# Mutating a minibinder against Malassezia PEX16

The target was the peroxisomal membrane protein PEX16 from Malassezia.

Target sequence: MSKPAVPTPAEKRSLVDEVLGAFRHVPPSKTLDHVGRFLSTWSGTDKSLMTVQYSSKAVVGVLLFLQGVRARLNLSTVGKTPSGVAPLLKLADLIGDARILYRIWGLLPMIQWLITIERTPPPTKLLLQIERIQAWSMVAYCPMEAIAYLGYHKVLNVSTDAQNWLWKHALRLWLLYIVLQFVHLIEDNRLLRLRTKALERSRGHPQPRVVKGSTEPSAPLSEDQQVTRRMWDEIRERKTSTGRCRAA

Starting binder sequence: LRRLRMEARRDFRDSFGQQIDLRRQIRKERPKGNPRSVPRLLRLQLLLSLQQLLPLFALLLRI

The predicted pose of the binder on its target:
Amino acid sequence: MSKPAVPTPAEKRSLVDEVLGAFRHVPPSKTLDHVGRFLSTWSGTDKSLMTVQYSSKAVVGVLLFLQGVRARLNLSTVGKTPSGVAPLLKLADLIGDARILYRIWGLLPMIQWLITIERTPPPTKLLLQIERIQAWSMVAYCPMEAIAYLGYHKVLNVSTDAQNWLWKHALRLWLLYIVLQFVHLIEDNRLLRLRTKALERSRGHPQPRVVKGSTEPSAPLSEDQQVTRRMWDEIRERKTSTGRCRAA
Amino acid sequence: LRRLRMEARRDFRDSFGQQIDLRRQIRKERPKGNPRSVPRLLRLQLLLSLQQLLPLFALLLRI
Repeated sequence: MSKPAVPTPAEKRSLVDEVLGAFRHVPPSKTLDHVGRFLSTWSGTDKSLMTVQYSSKAVVGVLLFLQGVRARLNLSTVGKTPSGVAPLLKLADLIGDARILYRIWGLLPMIQWLITIERTPPPTKLLLQIERIQAWSMVAYCPMEAIAYLGYHKVLNVSTDAQNWLWKHALRLWLLYIVLQFVHLIEDNRLLRLRTKALERSRGHPQPRVVKGSTEPSAPLSEDQQVTRRMWDEIRERKTSTGRCRAA
Repeated sequence: LRRLRMEARRDFRDSFGQQIDLRRQIRKERPKGNPRSVPRLLRLQLLLSLQQLLPLFALLLRI
């Protein structure tokens, strides 16, 4: 007994591909790429939200100013309040609520931060573990903050006991983040001191050869020695590049 | 208590974004070898971390 086959994924993708692929004919826009890259950054997202909020307040201010001008001109149909003020205030409240909802979306920059840590890791294993733990603590913090905040404003039906539980554990995650931040700062200062010592030792090292950069390092180098070598290589590359520009 | 929690949330969010930006700047400036830029960025990051600590202690004391 043959059962009717479910349509293959390729056949469904062909129909969906035509609908979704309608933008294939749209040429790339440099302006759209620039705006998209700006909005993808952490700072760009915060600026965009502030701009939208400021623009809403500015429009309300302009309407109130126009009402004042009309009152001074003694127009016969001057209303007590402009008809657009109440809808604009309601729009500003909706934008405020959307900003709160958009804070849940702030989890995406945290996930991007996790990806960045793994793709471009810090120079030491200690910093890597600290940044991993910090990133995961913030991934947990963001949903807990959002749920507690929405429950505080009665948008979500969350009991007062649950709100307090979420706040207490959010504070513990915040404390964990700050403690790890101080440990991160201590390690960064140690790396700074290692870089300073490497510069001071260069007084005795011959400049004609790249220090151990001409051969692949052997496996027995310690992590601190590998960090020092990378710092030296970076300094040498910067000096060489600057020297070539001046000679030209 | 609830108003204090709201204010602490705003301060933490703003400080978090600034700390990530400073961490990126430190990574950009470290290879350049400028002896003043990296210590200044580290001091600024320390100050931001201390600023976060004050609201945290205030909230912990009220619990």

All structures, and every judgment that binding rose, fell or held steady, were computed rather than measured.

## 1. R9H and R13W

Both arginines, in the binder's first helix, formed salt bridges with target E145, but R13 also lay close to the target's like-charged R103. With R9H and R13W made, the binder was predicted to bind better, and both were kept.

H9 hydrogen-bonded to target Y141, while W13 settled against target R103, M110, M138, Y141 and C142. Covering this largely hydrophobic patch and removing a repulsion probably outweighed the lost salt bridges.

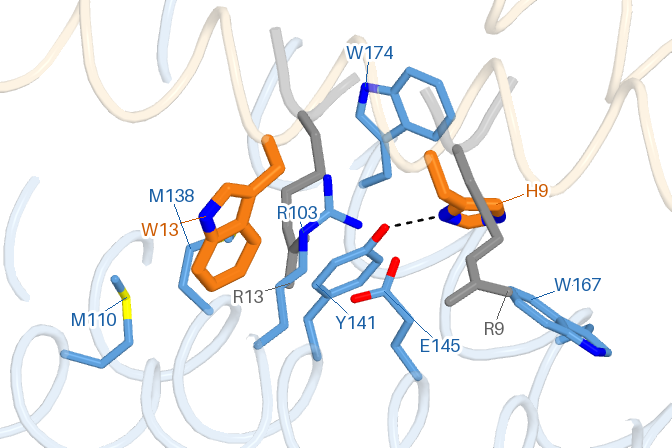
R9H and R13W (old side chains gray, new orange) are shown with target residues (blue) including R103, Y141 and E145. In every panel, a dashed line is a polar contact in that particular model; only those that persist from model to model count as bonds in the text.

## 2. R2H, R30Q and S49A

Binder R2 touched target Y152, R30 paired with target D188, and S49, in the second helix, met target F182. Following these mutations, the complex showed improved predicted binding, and all were carried forward.

H2 added target W167, Q30 gave up the salt bridge but leaned against target R195, and A49 stayed on F182. Removing a positive charge beside R195 may have helped, although no mutation was tested alone.

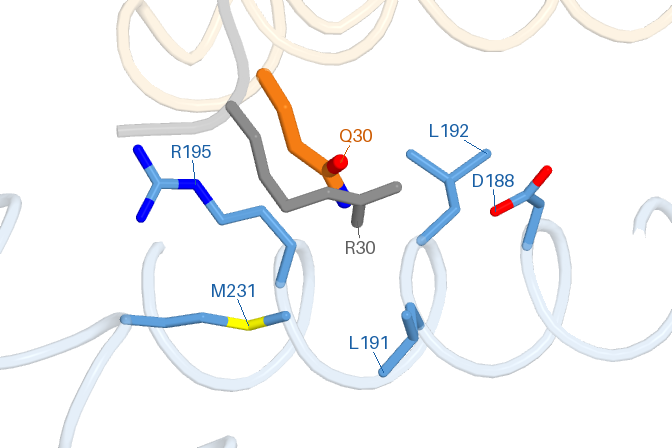
R30Q is shown with target D188, L191, L192 and R195.

## 3. F12K and Q18V

Binder F12 sat among target M138, Y141, W174 and Y177, whereas Q18 grazed target M50. The computed change in binding was negligible, and the best design so far stood.

K12 retained only Y141 and W174, and V18 made no lasting contact. Lysine's aliphatic stem may have partly replaced the ring, but the contacts did not fully explain this tolerance.

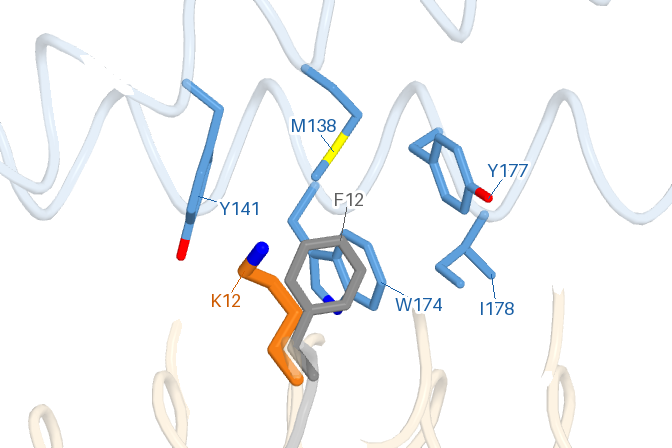
F12K is shown with target M138, Y141, W174 and Y177.

## 4. P31E and Q52M

P31, in the binder's loop, made a backbone hydrogen bond to target R195, and Q52 touched target I178. With P31E and Q52M, the binder was expected to bind about equally well, and neither was kept.

E31 lost steady contact, while M52 added target W174 and Y177. The loss and gain may have cancelled.

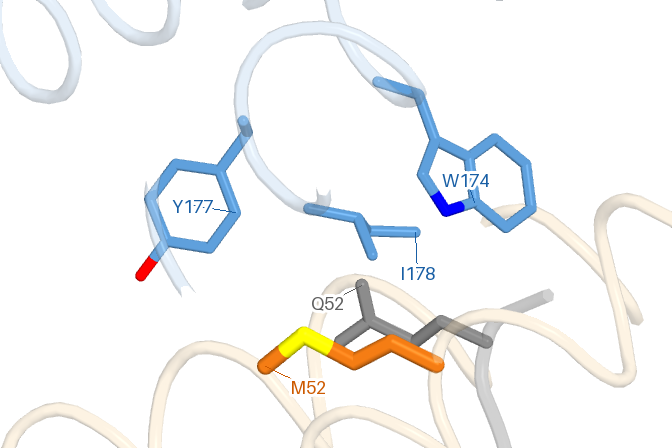
Q52M is shown with target W174, Y177 and I178.

## 5. H2F and R23Y

Binder H2 lay against target Y152 and W167. R23 formed a salt bridge with target E131 and hydrogen bonds with target Q134 and Q181. After both mutations, modelled binding was impaired, so they were dropped.

F2 kept the same partners. Y23 hydrogen-bonded to target Q181, H184 and D188 but lost E131 and Q134. A rigid ring may have suited this polar site poorly.

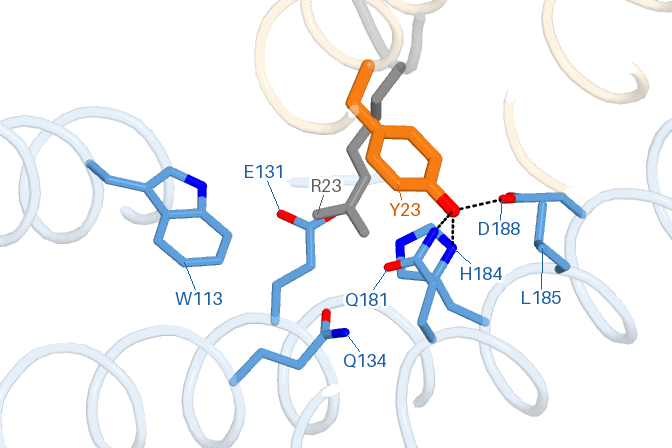
R23Y is shown with target E131, Q134, Q181, H184 and D188.

## 6. R23Y and K32Q

The replacement of binder R23, the partner of target E131, was now paired with a mutation at loop residue K32, which brushed target R195 and R238. The predicted effect was a decrease in binding, and the mutant was discarded.

Y23 shifted partners as before, while Q32 remained peripheral, making the tyrosine the likelier cause.

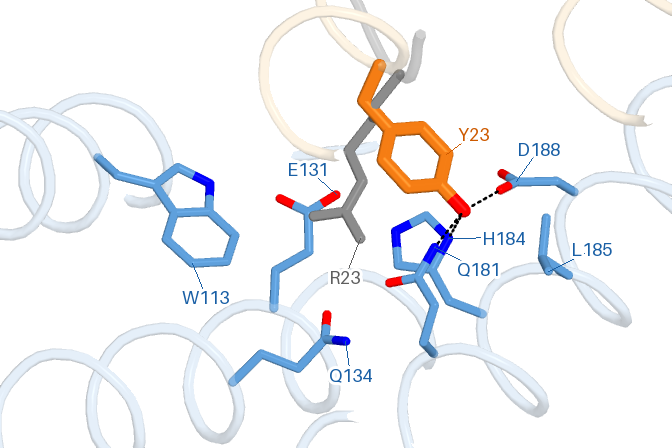
R23Y is shown with target E131, Q134, Q181, H184 and D188.

## 7. W13M, L42H and L50M

Binder W13 covered the patch around target M110 and Y141, L42 touched target D188 and L192, and L50 met target F182. With all three replaced, the binder was predicted to bind far worse, and none was retained.

The complex could not be modelled reliably, so the new contacts were unknown. Losing tryptophan's broad surface was a plausible cause, but the other mutations may have contributed.

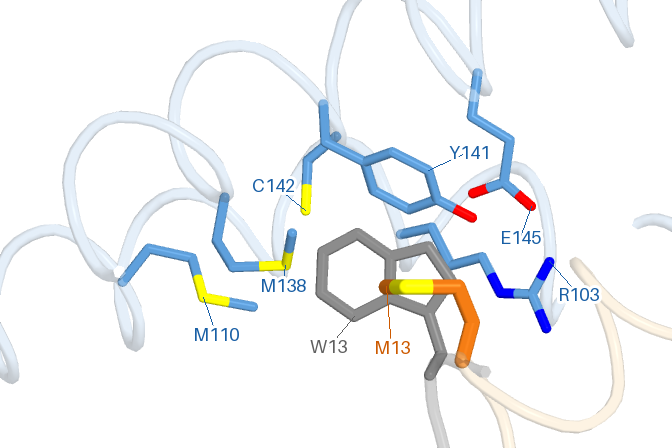
W13M is shown with target R103, M110, M138, Y141 and C142.

## 8. I20R and Q30M

Binder I20 rested on target W113, and Q30 on target R195. Following these mutations, the complex showed improved computed binding, and this mutant became the best design so far.

R20 stayed against W113, a ring suited to cation–π contact. M30 reached target L191 and L192, and binder K32 gained a backbone hydrogen bond to R195. Methionine probably matched the leucines better than glutamine had, though either mutation could have supplied the gain.

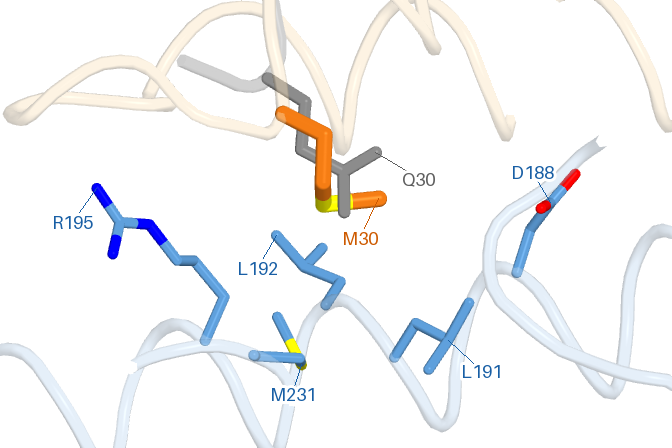
Q30M is shown with target L191, L192 and R195.

## 9. H9V, Q19L and R23Y

Binder H9 hydrogen-bonded to target Y141, Q19 to target Y177, and R23 to target Q134, Q181 and H184. The predicted change was a large decrease in binding, and the mutant was rejected.

V9 and L19 could not form those side-chain bonds, and Y23 bonded to target E131 instead. The binder's P31 and K32 also lost their bonds to target R195. Dismantling so much of the polar network probably explained the drop.

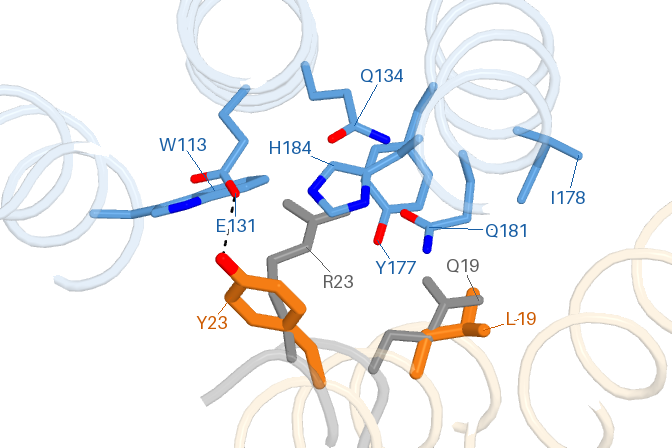
R23Y and Q19L are shown with target E131, Q134, Y177, Q181 and H184.

## 10. R27Q, L50I and L56H

Binder R27 formed a salt bridge with target E131, L50 touched target F182, and L56 lay against target W174 and L175. With these mutations, weaker binding was expected, and the best design so far remained.

Q27 lost the bridge, although binder R23 gained one to E131. I50 kept its contact, and H56 hydrogen-bonded to the backbone of target L171. Removing R27's charge or placing histidine on a hydrophobic surface could have been responsible.

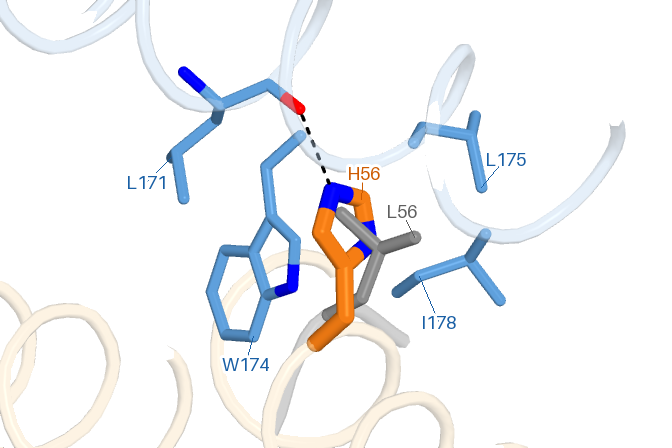
L56H is shown with target L171, W174 and L175.

## 11. H2L and V38F

Binder H2 touched target Y152, and V38, early in the second helix, touched target L192. Following H2L and V38F, the complex showed greatly impaired predicted binding, and both were abandoned.

Each new residue kept its partner, but binder M30 lost L192 and K32 lost its bond to target R195. The larger F38 may have crowded the loop region, though these small shifts hardly accounted for so large a fall.

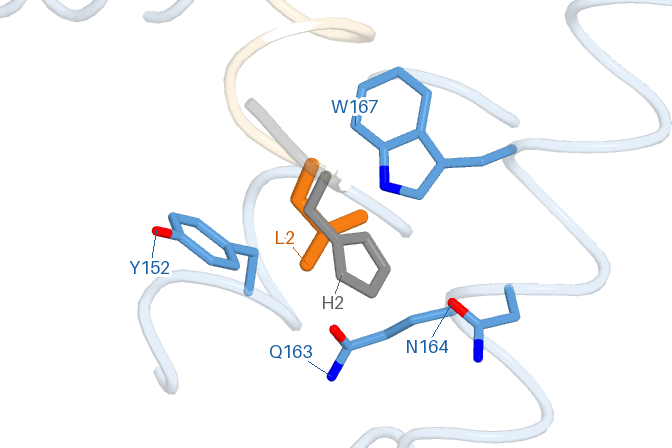
H2L is shown with target Y152, Q163, N164 and W167.

## 12. A8M, R27L and L56F

Binder A8 and L56 both met target W174, while R27 paired with target E131. The computed effect was a large decrease in binding, so nothing was carried forward.

M8 stayed on W174 and F56 spread to target L171 and I178, but L27 lost steady contact and binder M30 left target L191 and L192. Crowding around W174 and the missing salt bridge were both plausible causes.

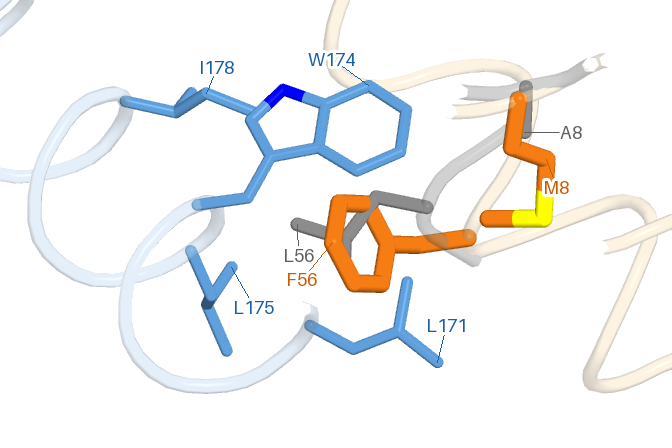
L56F and A8M are shown with target L171, W174, L175 and I178.

## 13. R23Q, P31Q and L56A

Binder R23 bonded to target Q134, Q181 and H184, P31 to target R195, and L56 touched target W174 and L175. With these mutations, the binder was predicted to bind about as well as before, and they were not adopted.

Q23 and Q31 lost those hydrogen bonds, while A56 kept both neighbors. Binder R20 gained bonds to target Y177 and Q181, perhaps compensating. Arginine thus seemed dispensable at position 23 here, suggesting that tyrosine's shape had been the earlier difficulty.

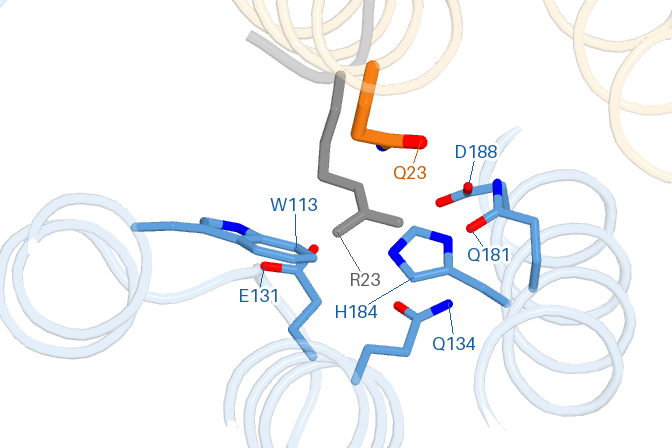
R23Q is shown with target E131, Q134, Q181 and H184.

## 14. R10N, F16M and L50F

Binder R10 touched target G96 and I100, F16 lay among target M110, W113, M138 and Y177, and L50 met target F182. After these mutations, modelled binding improved, and all were kept.

N10 hydrogen-bonded to the G96 backbone and target R103, and touched target R99. M16 lost only W113, and F50 stayed against F182. A neutral amide probably suited the target's arginines better than another positive charge, although its contribution was not isolated.

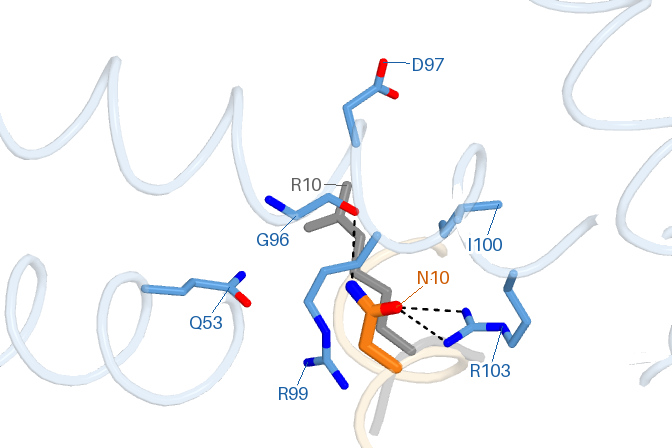
R10N is shown with target G96, R99, I100 and R103.

## 15. I26V and L42R

Binder I26 had no stable target contact, and L42 rested against target D188. The predicted change was a decrease in binding, and the mutant was set aside.

V26 remained unengaged and R42 formed a salt bridge with D188, but binder Q19 lost its bond to target Y177, and K32 its bond to target R195. The new ion pair may have come at the cost of fit elsewhere.

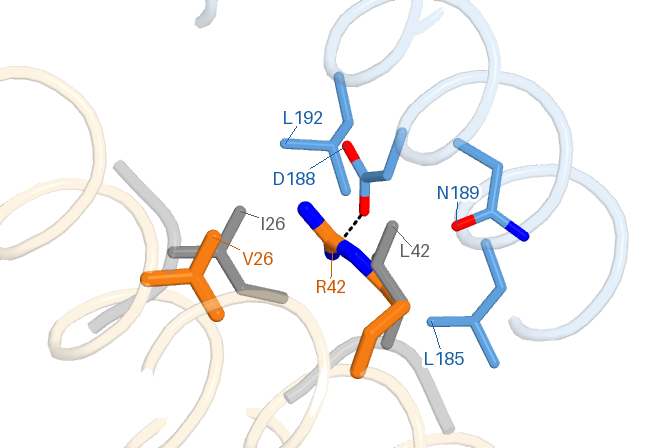
L42R and I26V are shown with target L185, D188, N189 and L192.

## What the target wants from a binder

Mutant 14 was the best design overall and was predicted to bind far better than the start. It carried R2H, R9H, R10N, R13W, F16M, I20R, R30M, S49A and L50F.

Final binder sequence: LHRLRMEAHNDFWDSMGQQRDLRRQIRKEMPKGNPRSVPRLLRLQLLLAFQQLLPLFALLLRI

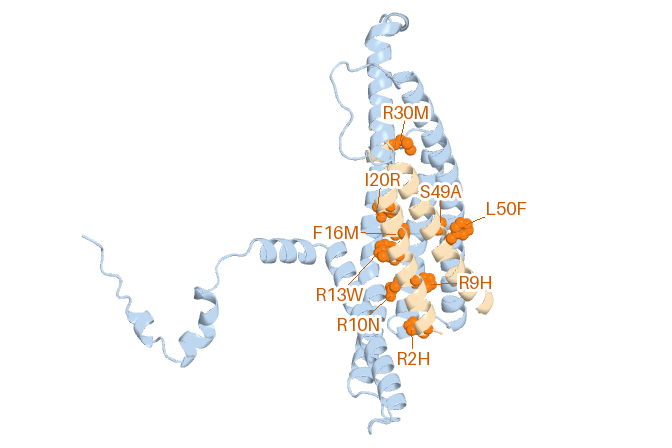
The final complex shows the target in pale blue, the binder in pale orange and the mutated side chains as orange spheres.

Although mutations were only tested in groups, the predictions favored a broad aromatic residue at binder position 13, with hydrophobic support at 16, over target M110 and M138. They favored hydrogen-bonding side chains at 9, 10 and 19, facing target Y141, R103 and Y177, and arginine at 20 and 27, beside target W113 and E131. Position 23 accepted a flexible polar residue. Methionine at 30 suited target L191 and L192, while nonpolar residues along the second helix covered target F182, W174 and L171.

The predictions argued against positive charge at binder positions 10 and 13, near the target's arginines, and against tyrosine at 23. Less certainly, they disfavored rings at 38 and 56, and replacing H2 with a hydrophobic residue or L42 with a polar one.